# Changing a nanobody against a DUF2147 protein

The target is a DUF2147 domain-containing protein from Alphaproteobacteria: MGTWLTDGGKSHVKIEPCGDKLCGAIVWLQEPNNEDGSAKLDVNNGDESLRGRPILGLGLLTNFAAKSASKWEGGRIYNPEDGKTYRSKLELVDPDTLKVSGCFLFFCKDQTWTRVQ

The starting binder is a nanobody, numbered sequentially along its chain: QVQLQESGGGLVQAGGSLRLSCAASGSTLRFDVMGWYRQAPGKQRELVAAINSNGEKLYANSVKGRFTISRDNAANTVYLQMNSLKPEDTAVYYCNVVLFRGIVLEYDYWGQGTQVTVSS

This is the structural model for those sequences.
């Protein structure tokens, strides 16, 4: 599926098949280390046993089921900044533009990720 | 700091009506979704009704036709008109407001709840 620059330019997410679904992991960070030089960790995760894992390599996207050639639904996106997971959808708007959503109940907001060469 | 104040709960006989209000103070933000949830003893909190900034509404099946949600954006207030109340509507009712930043929630605030008791 490809590697994508997230909104704000702070990371790259590689999206690839995971079984018959799509999943995505962080493969690059603009700022991979804290000010003290240590690697950024998943410190806000609600599960204390996961808080020691690095942000780099983190599984961000899970369970996106194909709805059409250009749309995936039923997915989840994890936000390390608040430690929460949101319902999500993906839409390939054109070959280099991916629309990514976060949803609450019946209301969704979108942001745009762009393909990394 | 956003603060939510519910009002309008109380004791009512079956078949009666109550009108809940929830005013959001400390902010002029227009929340993306405002809603009402309820929790009866020993049960999980469940959605009752929600209304988004465009006026679109969502109701739990158990309350459709009996409850009406509305909002007053100028007053930053959400209302729940509850008609034809049944004993099974007895619960603590909570209001919730959310606002997105990007695709995640920046604000997700809950009121302290108001008791609704419907006697048979």

All structures here, and all verdicts on whether a change helps, harms or preserves binding, are computed rather than measured.

1. Does L105P, in CDR3, compromise recognition of the target? No, recognition is predicted to improve. The binder's leucine lies against target Y86 and F104, and its backbone hydrogen-bonds to Y86. Proline gives up that bond but stays against both aromatic rings. Because proline restricts the backbone, it may hold the loop in a useful shape, though small contact shifts in CDR1 and CDR2 could also contribute. This mutant becomes the incumbent, the design that later changes build on.

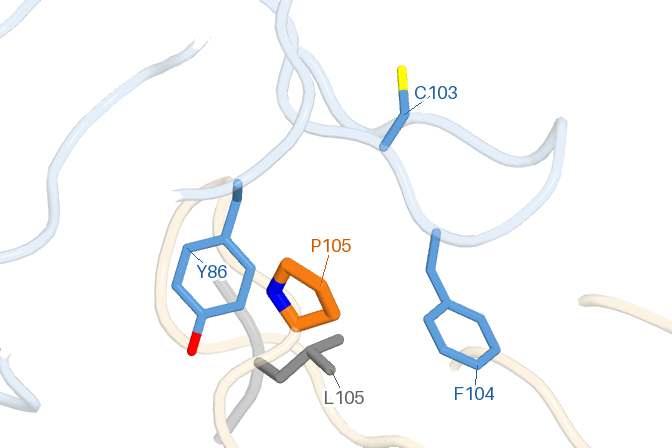
L105P beside target Y86, C103 and F104, with the old side chain in gray, the new one in orange and the target in blue. Each close-up shows one of several predicted models, with close polar atoms joined by dashes; a bond that most other predictions lack is treated as absent in the text.

2. If the E106G mutant were made, would it lose grip on the target? Yes, its predicted grip loosens sharply. This CDR3 glutamate hydrogen-bonds to target N79 and rests against D82, despite their shared negative charge. Glycine makes no lasting contact. Losing the hydrogen bond, and perhaps making the loop floppier, seems to cost far more than relieving the repulsion gains, so E106 stays.

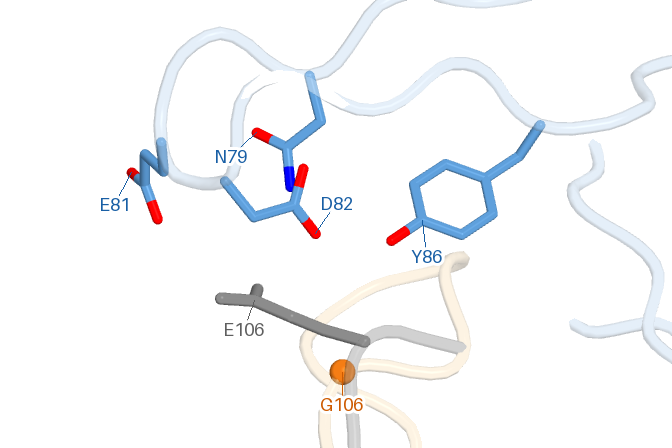
E106G with target N79, E81, D82 and Y86.

3. Can you tell whether E56S/R101Q/I103L damages the interface? No damage is predicted, and binding likely holds. In CDR2, position 56 goes from grazing target F107 to lying against F106. In CDR3, glutamine loses R101's faint contact with target E81, while leucine keeps I103's contacts with target V100, S101, D110 and Q111 but leaves G102 and K109. Gains and losses may cancel, or each may be minor. The incumbent stands.

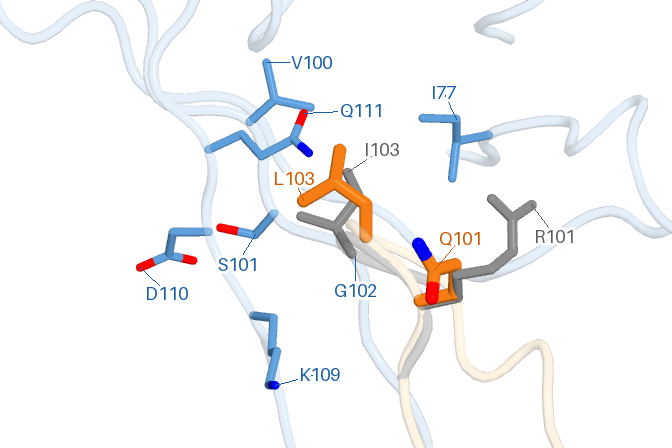
I103L and R101Q, shown with target I77, V100, S101, G102, K109, D110 and Q111.

4. Does K57T, in CDR2, compromise recognition? No, predicted recognition is about the same. Lysine and threonine both only brush target F107, so neither the long side chain nor its positive charge appears to matter much here. The change is not kept at this step.

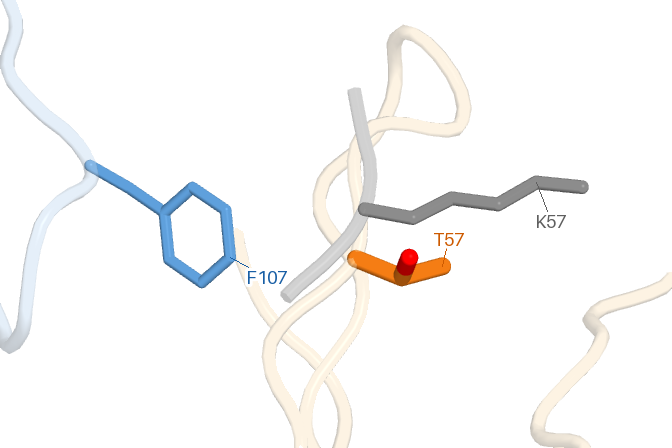
K57T near target F107.

5. Would the F100I mutant lose its grip? Yes, the modelled grip is much weaker. This CDR3 phenylalanine sits against target F104 and K109. Isoleucine still reaches K109, even adding a backbone hydrogen bond, and picks up F107, but it loses F104. A flat ring probably fits between the target's aromatic ring and the lysine's hydrocarbon stem better than a short, branched chain does. F100 is retained.

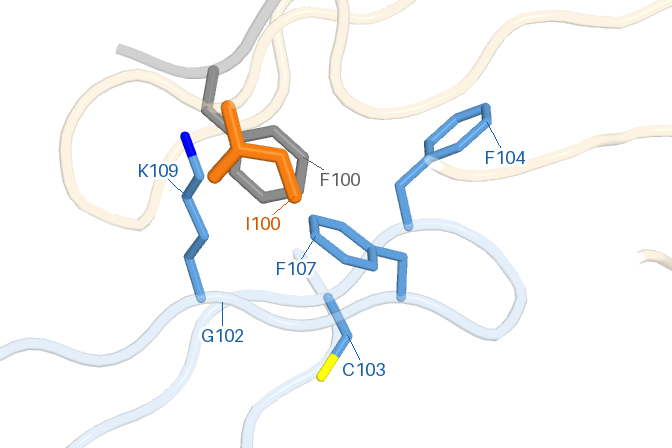
F100I among target G102, C103, F104, F107 and K109.

6. Is D32S, in CDR1, damaging to the interface? No, binding is expected to hold. The aspartate forms a salt bridge with target K109, whereas serine has no steady partner. However, binder F31 now leans on K109 and the backbone of binder G102 hydrogen-bonds to it, which may make up for the lost charge pair. With no clear gain, the incumbent keeps D32.

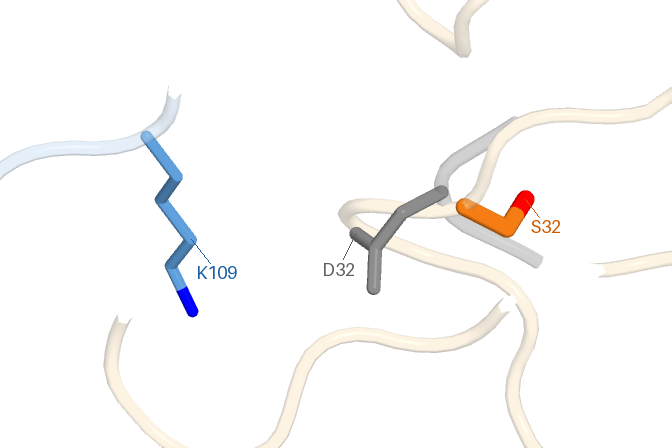
D32S next to target K109.

7. Does D32T/G102S/P105R compromise recognition of the target? Yes, predicted recognition falls steeply. In the incumbent, D32 pairs with target K109, binder G102 skims K109 and Q111, and P105 rests on target Y86 and F104. The mutant cannot be placed on the target with confidence, so its contacts are unknown. Putting a flexible, charged arginine against aromatic rings is a plausible problem, but the three changes cannot be separated here. None is kept.

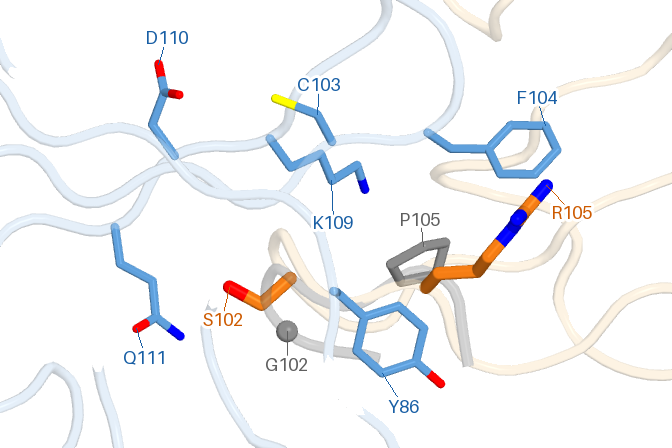
P105R and G102S laid onto the earlier design's pose, with target Y86, C103, F104, K109, D110 and Q111.

8. If D32N/F100P/R101L were made, would it lose grip? Yes, its grip is predicted to loosen greatly. The changes remove the charge that pairs with target K109, the ring that meets target F104 and the arginine near E81, and no reliable bound arrangement emerges. F100P is a natural suspect given the result for F100I, although this mutant does not isolate it. The incumbent remains.

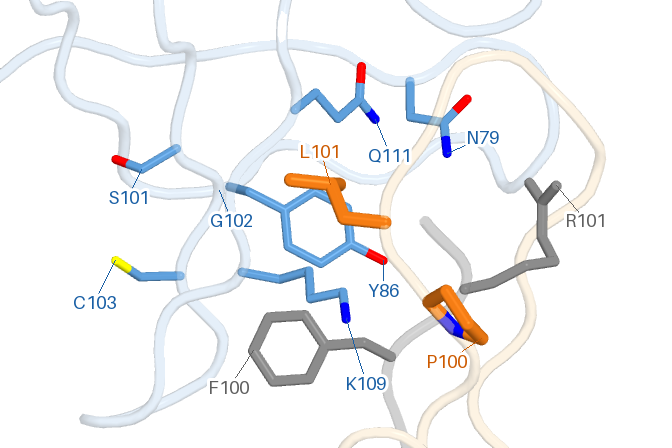
R101L and F100P, drawn with target N79, Y86, S101, G102, C103, K109 and Q111.

9. Can you say whether L58M harms the interface? It likely does not, as predicted binding barely moves. This CDR2 leucine lies against target L105, F106 and F107, and methionine touches the same residues. That greasy patch seems content with either medium-sized hydrophobic side chain, and the incumbent keeps its leucine.

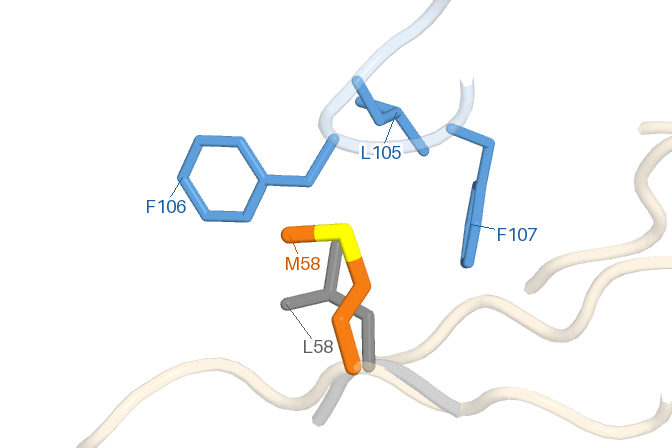
L58M against target L105, F106 and F107.

10. Does D32T on its own compromise recognition? Yes, recognition is predicted to suffer. The salt bridge to target K109 disappears, leaving threonine only a glancing contact. That cannot be the whole explanation, since serine also loses the bridge and is tolerated. The compensating contacts from binder F31 and G102 do not appear this time, perhaps because branched threonine sits differently in the loop. D32 stays.

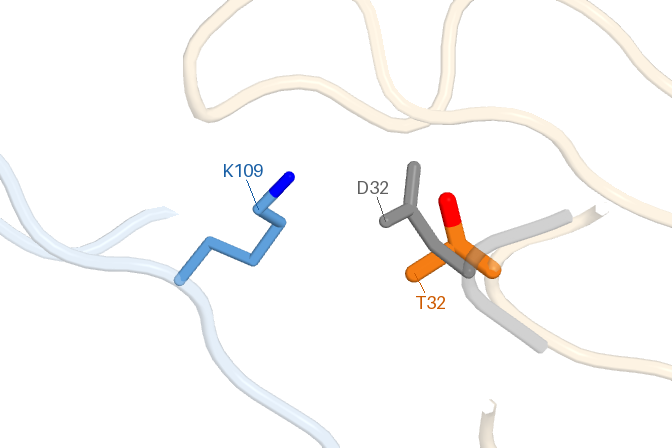
D32T next to target K109.

11. Would the R101D mutant lose its hold on the target? Yes, its computed hold slackens. The CDR3 arginine only just reaches target E81, and aspartate puts a negative charge close to that glutamate. Binder I103 also loses contact with target S101. Neutral glutamine was tolerated here as part of mutant 3, so added repulsion is a likelier cause than the missing arginine. The change is dropped.

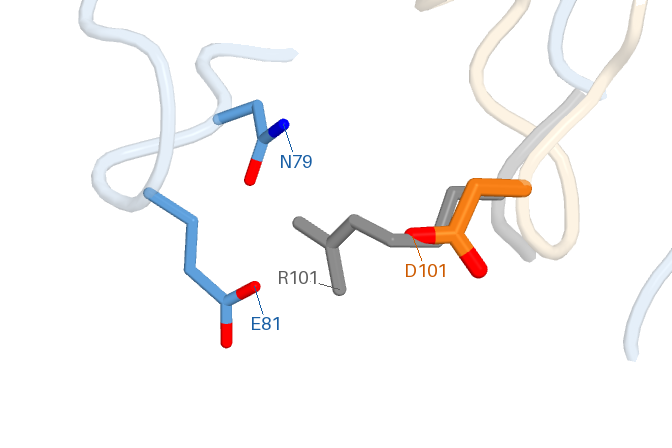
R101D near target N79 and E81.

12. Does the interface suffer from D32E/N52I/I103S? Yes, predicted binding suffers badly. Beforehand, D32 pairs with target K109, N52 in CDR2 touches target F107, and I103 spans the target strands at V100 to G102 and K109 to Q111. Afterwards the model finds no trustworthy placement. Small, polar serine could hardly cover the surface that isoleucine or leucine does, but the other changes may share the blame. The incumbent is unchanged.

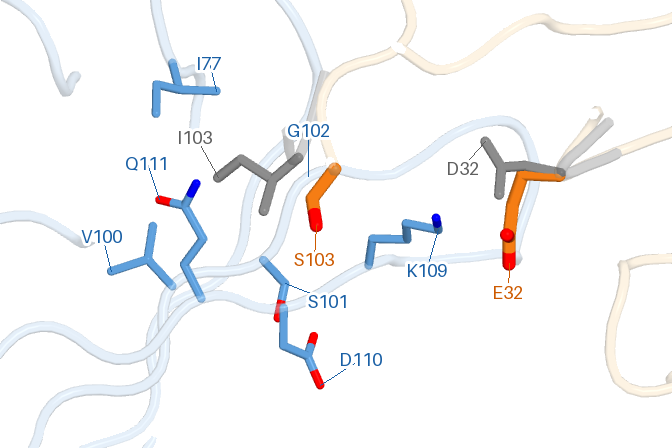
I103S and D32E laid onto the earlier design's pose, with target I77, V100, S101, G102, K109, D110 and Q111.

13. Does A50Y/P105W/E106Y compromise recognition? Yes, the predicted loss is large. In CDR2, Y50 extends alanine's contact with target F107 to target F104 and L105. In CDR3, W105 keeps Y86 but trades target F104 for N79 and E81, while Y106 lands on target Y86 and F104 and no longer hydrogen-bonds to N79. Binder V104 is displaced from N79 and Y86 toward I77. The added bulk appears to push CDR3 out of its earlier fit, though no single change can be blamed. All are discarded.

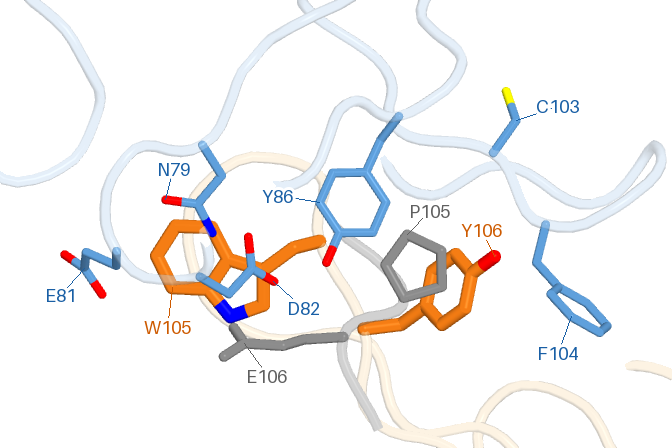
E106Y and P105W with target N79, E81, D82, Y86, C103 and F104.

14. If F100W were made, would its grip loosen? Yes, a looser grip is predicted, though the drop is smaller than with isoleucine. Tryptophan keeps target F104 and K109, adds G102, C103, F107 and C108, and hydrogen-bonds to the backbone of target G102. Meanwhile binder I103 loses its packing on target G102, K109 and D110, gaining I77 and a backbone hydrogen bond to target G102. The larger ring may be crowding its neighbor, so that touching more does not mean fitting better. Phenylalanine stays.

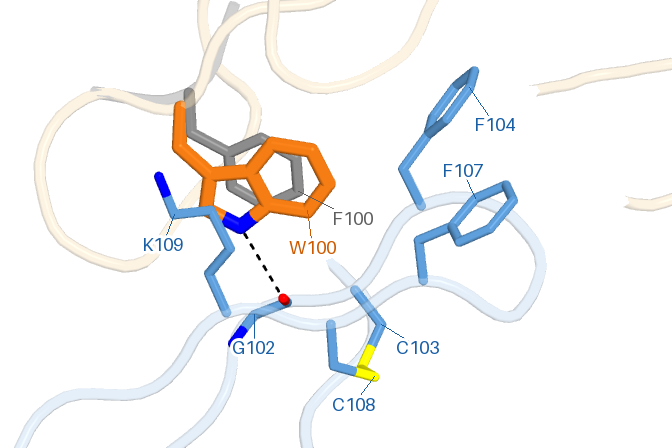
F100W among target G102, C103, F104, F107, C108 and K109.

15. Would you expect I51L, in CDR2, to damage the interface? No, modelled binding is essentially level. Isoleucine and leucine each make only a marginal contact with target F107, so the swap gives the target little to notice. The incumbent keeps I51.

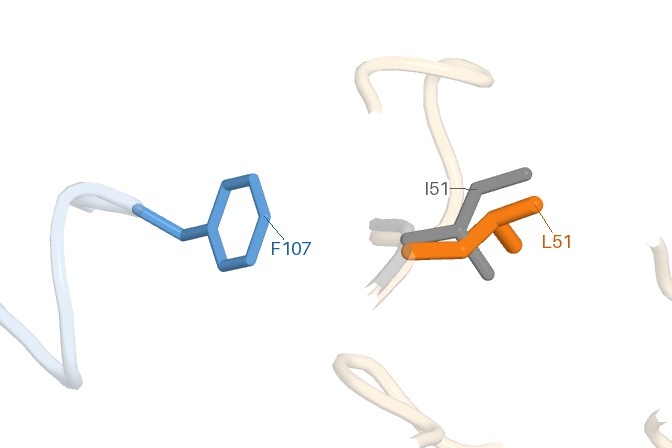
I51L near target F107.

16. Does N52S/K57T/V104F compromise recognition of the target? No, recognition is predicted to improve. In CDR2, S52 touches target F106 as well as asparagine's partner F107, while T57 stays at the fringe. In CDR3, the binder's new F104 keeps valine's contacts with target N79 and Y86 and extends to I77, a surface that plausibly suits a broad hydrophobic ring. K57T alone made little difference, which points toward N52S, V104F or the combination without deciding among them. All three are carried forward.

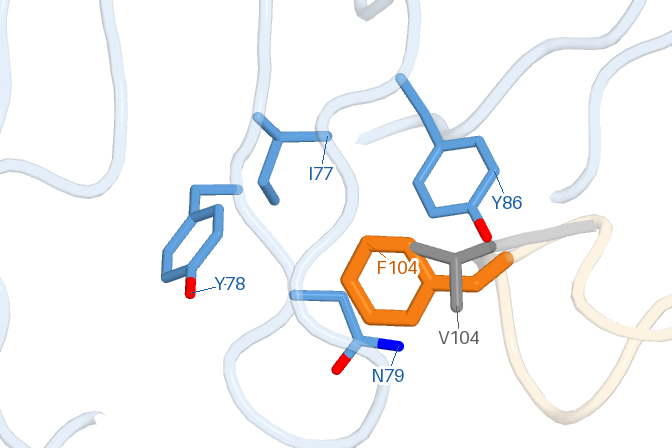
V104F with target I77, Y78, N79 and Y86.

The best design overall is mutant 16, which carries N52S/K57T/V104F/L105P and is predicted to bind far better than the start, with a confidently modelled interface: QVQLQESGGGLVQAGGSLRLSCAASGSTLRFDVMGWYRQAPGKQRELVAAISSNGETLYANSVKGRFTISRDNAANTVYLQMNSLKPEDTAVYYCNVVLFRGIFPEYDYWGQGTQVTVSS

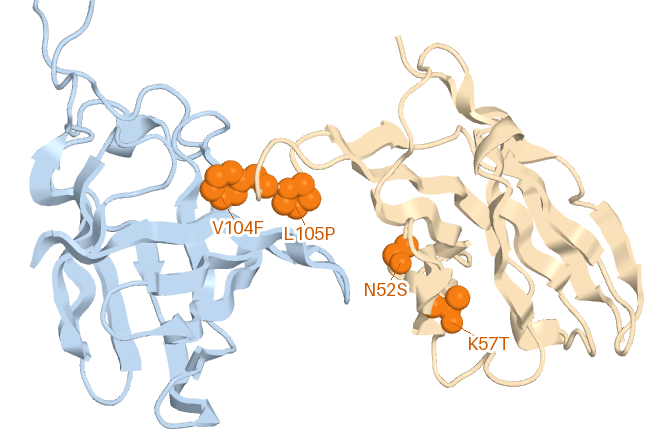
The whole final complex, with the target in pale blue, the binder in pale orange and the side chains that differ from the start as orange spheres.

So what does this target want from a binder? The predictions favor hydrophobic cover for its stretch from F104 to F107. Binder V33, V98 and F100 meet target F104, while L47, S52, E56 and L58 line the remainder. At position 100 they favor phenylalanine over both isoleucine and tryptophan, and at 58 either leucine or methionine serves.

Along the rest of CDR3, the predictions favor an aliphatic side chain at 103, lying on the target strands, and proline at 105, against target Y86 and F104. Phenylalanine at binder 104 covers target I77, N79 and Y86, although its benefit is seen only alongside other changes.

Around the edges, they favor glutamate at 106 for its hydrogen bond to target N79, despite the acids nearby. Position 101 is best kept positive or neutral, and in the final model its arginine forms a salt bridge with target E81. Position 32 suits aspartate, which pairs with target K109, though serine is tolerated. The changes to avoid, by these predictions, are threonine at 32, aspartate at 101, glycine at 106 and large aromatics placed together at 50, 105 and 106.